The binder, a nanobody, covered a largely helical surface of a hydroxylase from Chloroflexota, where tryptophan and methionine side chains lay among glutamates. All structures and effects on binding described here were computed rather than measured.

Target sequence: MTNERSLDEKLLEEGADWIAEMVSEELGGFIPSELCDLVMQAELKIRTETGDLLMDHDSMAERIMEIFIADPEVPTQDGAVSAFIVREILHWEDEFRSMAGHPRRVRG

Starting binder: QLQLVESGGGLVQAGGSLRLSCTASGSNYSMGWFRQGPGKEREFVAYIHSKTGKTYYADSVKGRFTISRDNAKNTLYLQMNSLKSEDTAVYYCAAIRGYFTGGRVWGKGTRVTVSS

Computed backbone of the complex, before any changes:
Amino acid sequence: MTNERSLDEKLLEEGADWIAEMVSEELGGFIPSELCDLVMQAELKIRTETGDLLMDHDSMAERIMEIFIADPEVPTQDGAVSAFIVREILHWEDEFRSMAGHPRRVRG
Amino acid sequence: QLQLVESGGGLVQAGGSLRLSCTASGSNYSMGWFRQGPGKEREFVAYIHSKTGKTYYADSVKGRFTISRDNAKNTLYLQMNSLKSEDTAVYYCAAIRGYFTGGRVWGKGTRVTVSS
Repeated sequence: MTNERSLDEKLLEEGADWIAEMVSEELGGFIPSELCDLVMQAELKIRTETGDLLMDHDSMAERIMEIFIADPEVPTQDGAVSAFIVREILHWEDEFRSMAGHPRRVRG
Repeated sequence: QLQLVESGGGLVQAGGSLRLSCTASGSNYSMGWFRQGPGKEREFVAYIHSKTGKTYYADSVKGRFTISRDNAKNTLYLQMNSLKSEDTAVYYCAAIRGYFTGGRVWGKGTRVTVSS
């Protein structure tokens, strides 16, 4: 039996490559789509657990970094995964949501 | 300071065509068109990537609208064909940039009215 996925799950699957492309080009480096997937999954978890659908990107990035630092499978050393990069990924996720017709408002 | 100025809006009959223009003060950023219909929130219409020229469209306009850009003139275009009454809106040009490079900037908008 096929279950209809939530809107956010559909956006996660469709958006990671696009977001990685945008952030990579902006920063002049390589940001893998797998990192964008991890950021969006952590974001969804945080919004679900807190019920705060409007949480600002700075607060969200801080919480995501706490999850990543505590996770031994996420390499956070040498600034390769930093709050700065997570913040840009969250920004471009909102641009992707606008393109997909499902914009989200966040505080501040 | 980035400035965006739209033009080309007007009254057109359903099935007709209209071309919008947006003059920008630069071309080092991606650009898009958004619109706000009566009583609705502003919604995405079309996007063009600054370096690759790759385009994206809202499902409601695919096959009818074409976004393009002339970098020599710093001008963004939206060609709108097969217009429908639901296309009635104020259309906004936008510069779409990363958070640390200034974020999204809007033009003042141009009104399009599609009569039946």

Numbering runs sequentially along each chain and follows no antibody scheme. At the start, binder F44, Y47 and Y56 gathered around target M99, with both tyrosines also reaching target W18. Binder H49 lay against target M22 and hydrogen bonded to target E25. In the binder's CDR3 loop, I96 rested on target W92 and E95, R97, Y99 and F100 made backbone hydrogen bonds to target H91 or E88, and R104 formed a salt bridge with target E95.

The R97→N variant seemed, by prediction, to bind less strongly than the starting design, which remained the running best. Binder R97 had made a backbone hydrogen bond to target H91, and with asparagine there the binder could not be placed reliably. Asparagine offers the same backbone, so the loss may have come from removing a long, positive side chain near an acidic surface.

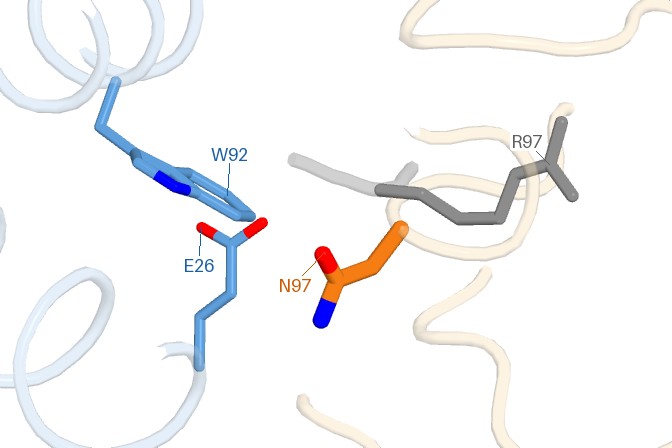
R97→N laid onto the earlier pose near target E26 and W92, with the old side chain gray, the new one orange and target residues blue. Here and below, any dashes link polar atoms that lie close in one sampled model; the description keeps to bonds found in a majority of the models.

S30→N rendered the modelled binder far stickier toward the target and became the running best. Serine had made no consistent contact, while asparagine only grazed target M22 and E25. Such light contact did not explain so large a gain, although the longer amide may have helped to settle the edge of the interface.

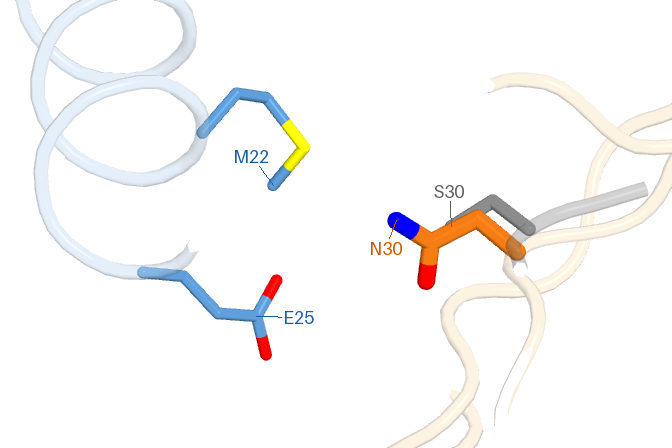
S30→N beside target M22 and E25.

What T101→N produced was essentially unaltered predicted binding, and it was not carried forward. Threonine had only brushed target E26, whereas asparagine hydrogen bonded to it, and binder G98 gained a backbone hydrogen bond to the same glutamate. The cost of taking these polar groups out of water may have offset the new bonds.

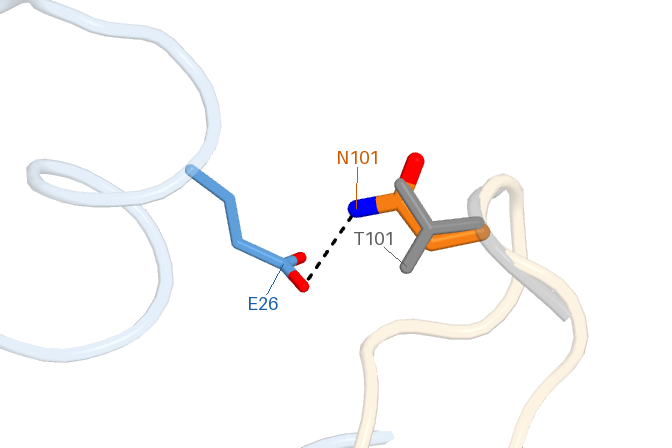
T101→N beside target E26.

The Y47→N + Y56→W + F100→V variant was predicted to bind more strongly than the running best and replaced it. Binder N47 gave up the tyrosine's contact with target W18 but stayed against target M99. Binder Y56 had by now been resting on target M99 alone, and the broader tryptophan spread over target E14, W18, F96 and M99. Binder V100 kept the phenylalanine's contact with target F84 and its backbone bond to target E88, and also nestled against target E26, L27 and E88.

Elsewhere, binder Y29 met target E25, binder G98 made a backbone bond to target E26, and binder Y99 hydrogen bonded to target H57. A larger ring on the hydrophobic patch and a more compact residue in the loop plausibly improved the fit, but no single substitution could be credited.

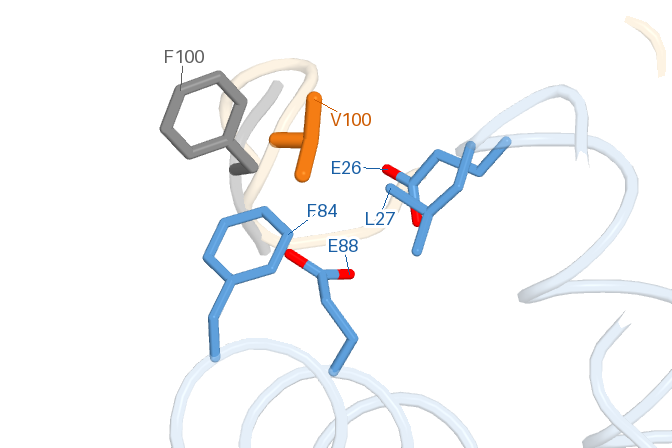
F100→V among target E26, L27, F84 and E88.

Y29→K left the binder less sticky in the model and was set aside. The tyrosine had lain against target E25, which lysine scarcely reached, and binder T101 lost a backbone hydrogen bond to target E26. A complementary charge was apparently no substitute for the packing of the ring.

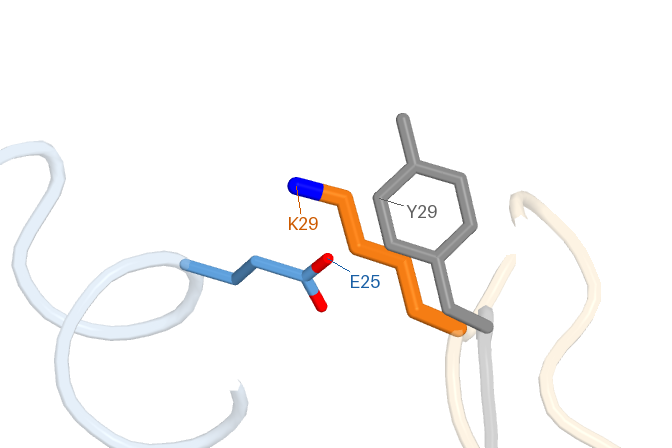
Y29→K beside target E25.

Y29→V + W56→S + I96→V produced far weaker predicted binding than the running best, and no dependable pose. Each substitution shrank a packing side chain: binder Y29 had lain on target E25, binder W56 on the patch around target W18 and M99, and binder I96 on target W92 and E95. Lost surface coverage was a likely cause, though its share at each site was unknown.

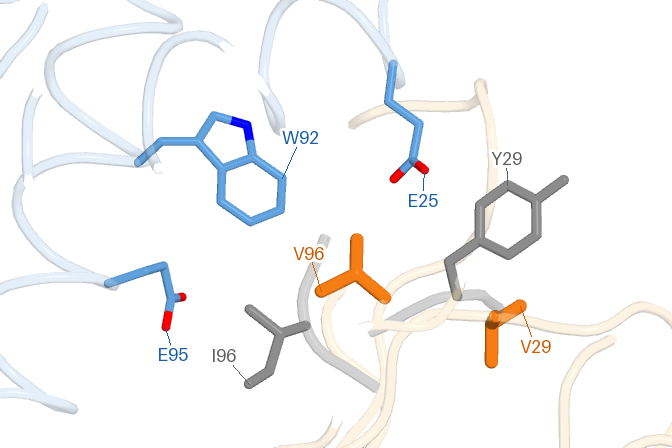
I96→V and Y29→V laid onto the earlier pose near target E25, W92 and E95.

The R97→Q + G98→A + R104→K variant appeared in the calculation to bind far less strongly than the running best. Its placement was uncertain, where binder R97 and G98 had made backbone bonds to target H91 and E26, and binder R104 a salt bridge with target E95. Lysine preserved its position's charge, but glutamine removed one, and alanine may have crowded or stiffened the loop.

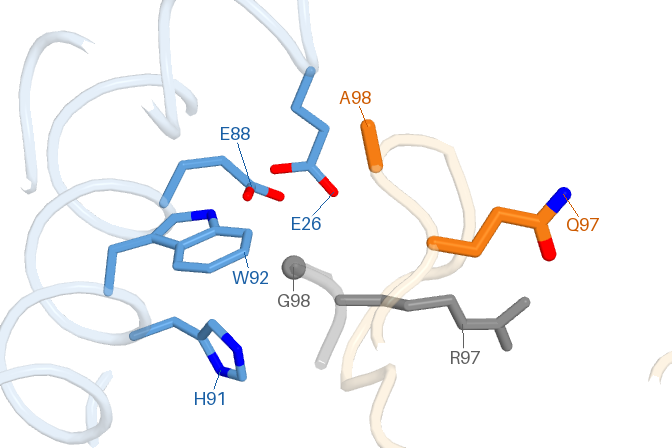
G98→A and R97→Q laid onto the earlier pose near target E26, E88, H91 and W92.

R97→L made the modelled binder far less sticky than the running best. No trustworthy pose emerged to show whether the backbone bond to target H91 survived. A hydrophobic side chain had now joined a small polar one in falling short, which suggested a need for arginine's charge or reach.

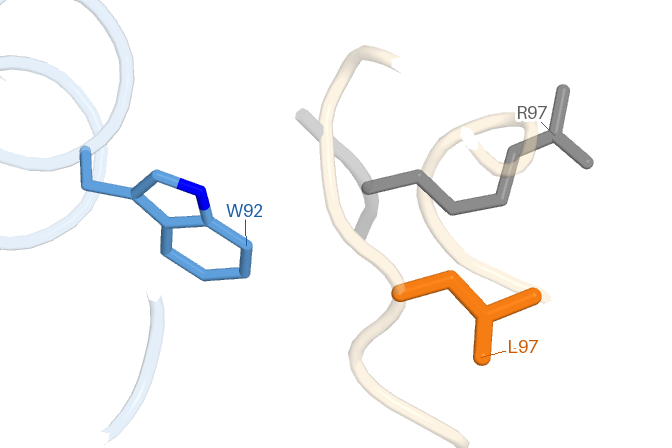
R97→L beside target W92.

What H49→R + Y99→S + R104→S produced was far weaker computed binding, with no settled placement. Binder H49 had fitted against target M22 and bonded to target E25, a spot where arginine may have been too long. The serines removed the ring that lay across target H57, R87, E88 and H91 and the charge paired with target E95. Any of these changes could have contributed.

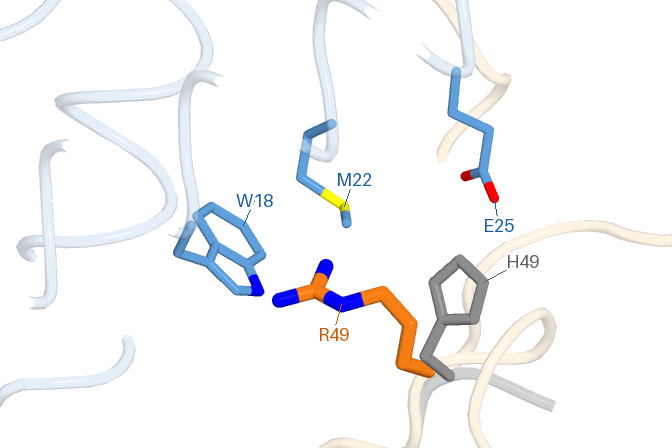
H49→R laid onto the earlier pose near target W18, M22 and E25.

The R104→H variant was expected to bind about as strongly as the running best, which kept its arginine. Histidine still lay against target E95 and replaced the salt bridge with a hydrogen bond. Binder N30 gained a hydrogen bond to target E25, while binder Y29 lost its packing there and binder T101 lost its backbone bond to target E26. A polar partner for target E95 therefore seemed sufficient, even without a full charge.

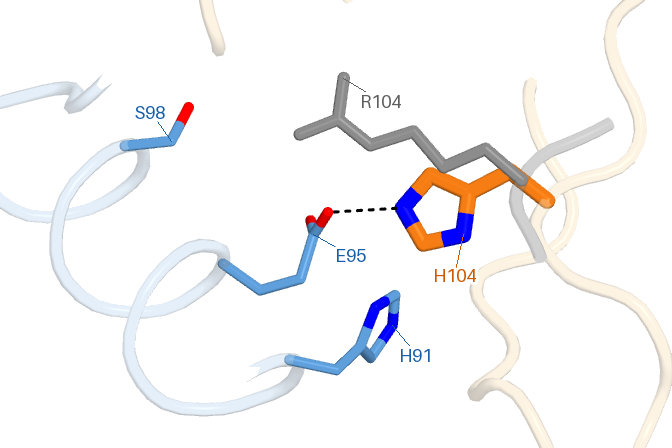
R104→H beside target H91, E95 and S98.

Y99→R rendered the binder far less sticky in the prediction and left its pose unresolved. The tyrosine had hydrogen bonded to target H57, packed against target H57, R87, E88 and H91, and made a backbone bond to target E88. Arginine lacked the aromatic ring and would have brought positive charge close to target R87. Made alone, this substitution showed how much the modelled interface depended on that position.

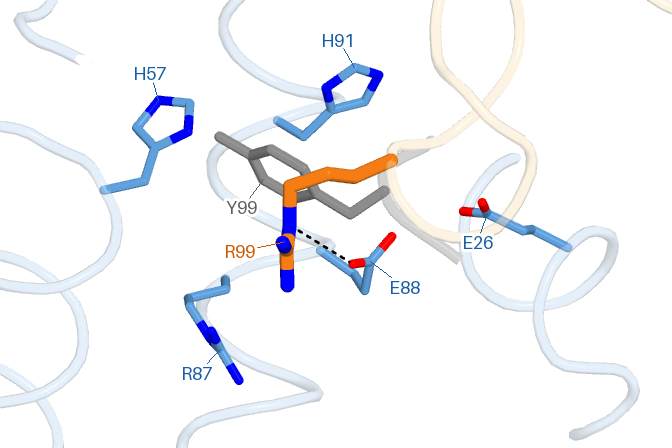
Y99→R among target E26, H57, R87, E88 and H91.

N30→Y + I96→R + Y99→N gave far weaker predicted binding than the running best, and the complex could not be modelled with confidence. Binder N30 had only skimmed target W18, M22, E25 and W92, and tyrosine may have been too bulky there. Arginine put a charge where isoleucine had covered target W92, and asparagine removed the ring beside target H57 and H91. Their effects could not be separated.

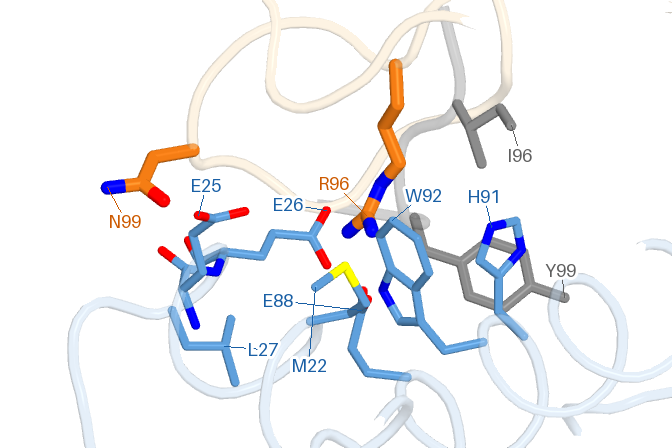
Y99→N and I96→R laid onto the earlier pose near target M22, E25, E26, L27, E88, H91 and W92.

The Y29→H + R97→A + G98→K variant was computed to bind far less strongly than the running best and had no reliable pose. The original residues had packed against target E25 and made backbone bonds to target H91 and E26. Lysine restored the positive charge one position along from the lost arginine, so preserving the loop's net charge was apparently not enough in this combination.

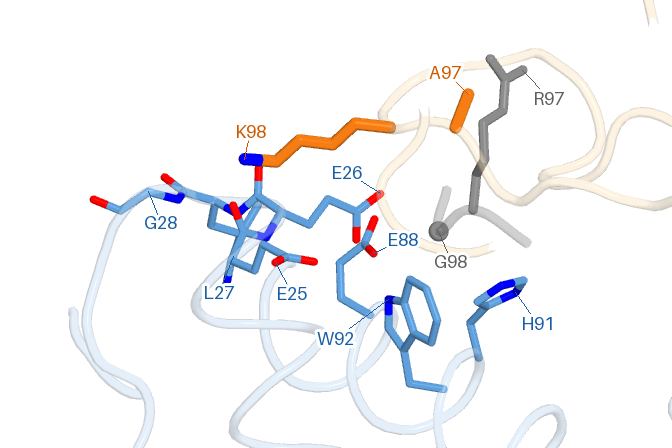
G98→K and R97→A laid onto the earlier pose near target E25, E26, L27, G28, E88, H91 and W92.

N30→S + G98→S + Y99→D left the modelled binder far less sticky, with its position in doubt. The variant undid the favorable asparagine at binder position 30 and added a side chain to the glycine that bonded to target E26. It also exchanged the tyrosine ring for a carboxylate near target E88, where repulsion was plausible.

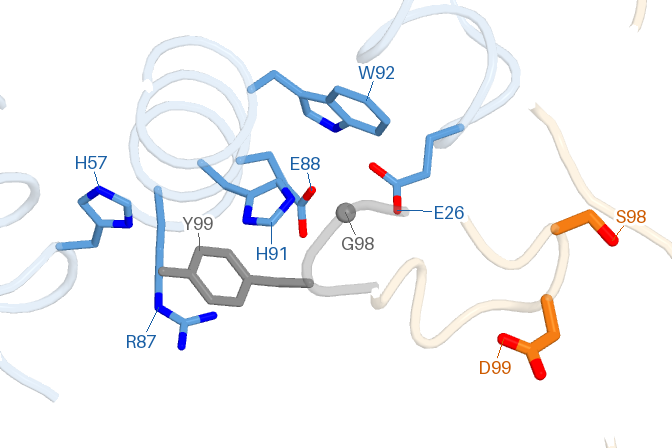
Y99→D and G98→S laid onto the earlier pose near target E26, H57, R87, E88, H91 and W92.

T101→N, this time on a binder carrying N47, W56 and V100, produced tighter predicted binding and became the running best. Threonine had packed against target E26 and bonded to it through both backbone and side chain, whereas asparagine showed only a side-chain hydrogen bond. These contacts did not account for the gain. The same substitution had been neutral earlier, so its value seemed to depend on the surrounding residues.

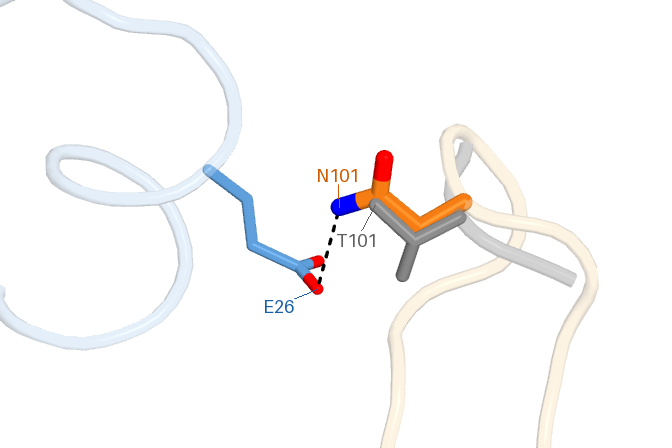
T101→N next to target E26.

The G98→L + V100→T + N101→R variant seemed in the model to bind far less strongly than the new running best, and no clear pose was found. All three original residues had touched target E26. Leucine and arginine may have crowded that spot, while threonine put a hydroxyl where valine had met the nonpolar target L27 and F84.

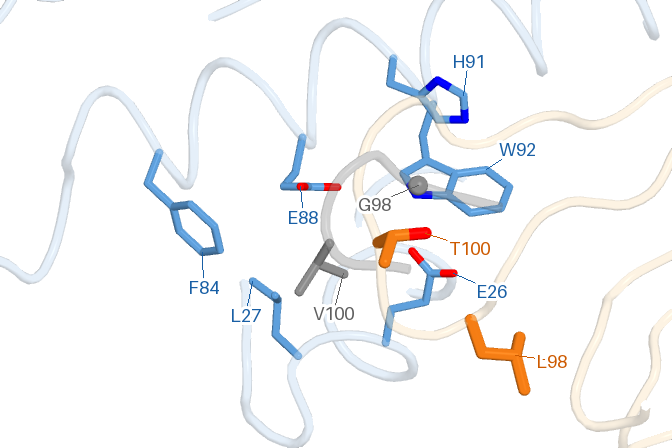
G98→L and V100→T laid onto the earlier pose near target E26, L27, F84, E88, H91 and W92.

R97→L, repeated with binder N101 present, again made the binder far less sticky by prediction. This time a pose was obtained, in which leucine kept the backbone bond to target H91 and binder K54 gained a salt bridge with target E14. The contacts thus left the loss unexplained. The arginine side chain may have supported the loop's shape or supplied a general attraction to the acidic surface.

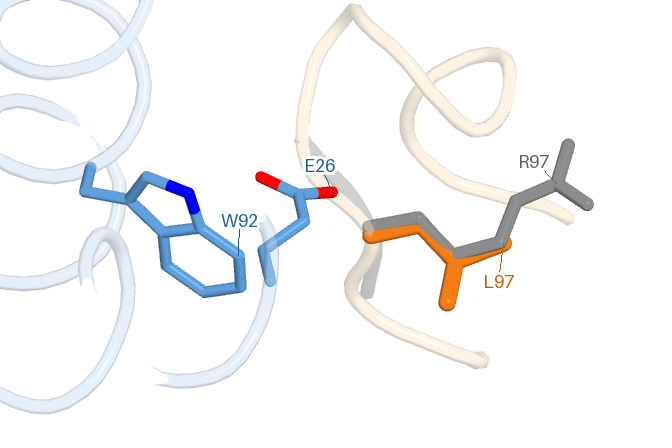
R97→L beside target E26 and W92.

What W56→Y + R97→L + Y99→S produced was far weaker computed binding, without a credible placement. Tyrosine offered a smaller ring to target W18 and M99, and serine could hardly span target H57, R87 and H91 as binder Y99 had. R97→L had caused a large loss by itself, so the cost of the other two remained unknown.

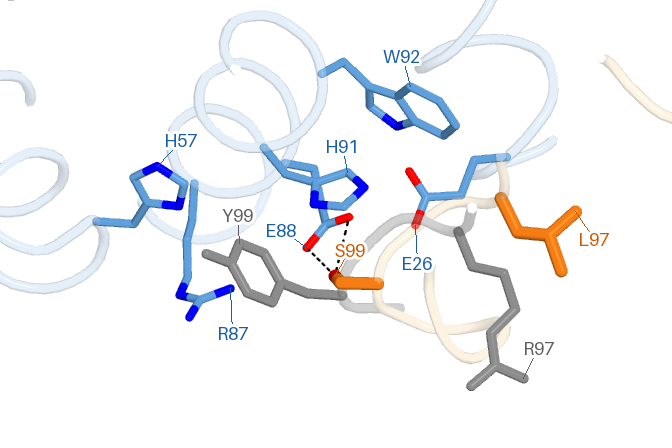
Y99→S and R97→L among target E26, H57, R87, E88, H91 and W92.

The W56→Y + G98→T + Y99→K variant was predicted to bind far less strongly than the running best and could not be positioned with any certainty. It reduced the ring over target W18 and M99, placed a branched residue at the backbone contact with target E26, and put a flexible cation near target R87. The result fitted the earlier losses involving binder G98 and Y99 without isolating either.

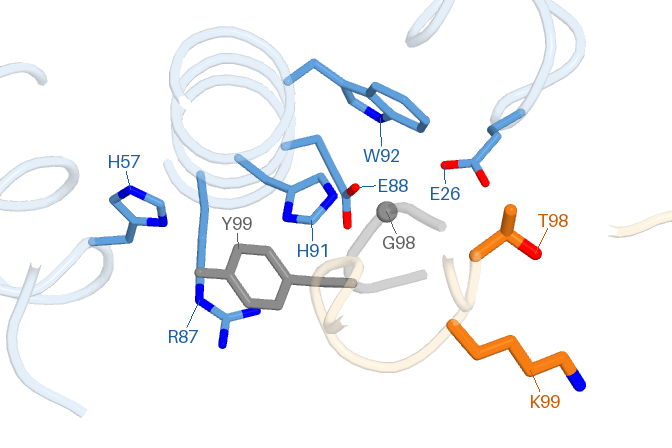
Y99→K and G98→T laid onto the earlier pose near target E26, H57, R87, E88, H91 and W92.

The best design overall carried S30→N + Y47→N + Y56→W + F100→V + T101→N. It was predicted to bind far more strongly than the start, and its interface was modelled with confidence.

Final binder: QLQLVESGGGLVQAGGSLRLSCTASGSNYNMGWFRQGPGKEREFVANIHSKTGKTWYADSVKGRFTISRDNAKNTLYLQMNSLKSEDTAVYYCAAIRGYVNGGRVWGKGTRVTVSS

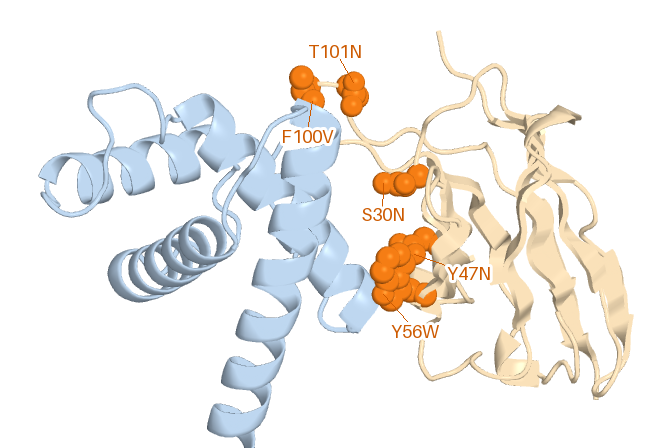
The whole final complex, with the target pale blue, the binder pale orange and the side chains that differ from the start as orange spheres.

Taken together, the predictions favored a CDR3 fitted closely between target E26 and the helix bearing target E88, H91 and W92. On the binder, this meant a hydrophobic I96, a long, positive R97, a minimal G98, an aromatic Y99, a compact nonpolar V100 and a hydrogen-bonding N101. Single substitutions supported R97, Y99 and, in the later background, N101, while the others were changed only in groups. Binder position 104 accepted either arginine or histidine as a partner for target E95.

Outside that loop, the predictions favored binder Y29 and N30 near target E25 and, as part of a combined change, a broad W56 over target W18 and M99. Binder F44 also covered target M99, binder H49 and K51 met target E25, and binder E41 paired with target R105, though none of these was tested alone. The predictions argued against replacing binder R97 or Y99 and, less directly, against enlarging G98 or shrinking several packing residues together. Despite the target's many glutamates, no variant that introduced a lysine or arginine improved predicted binding.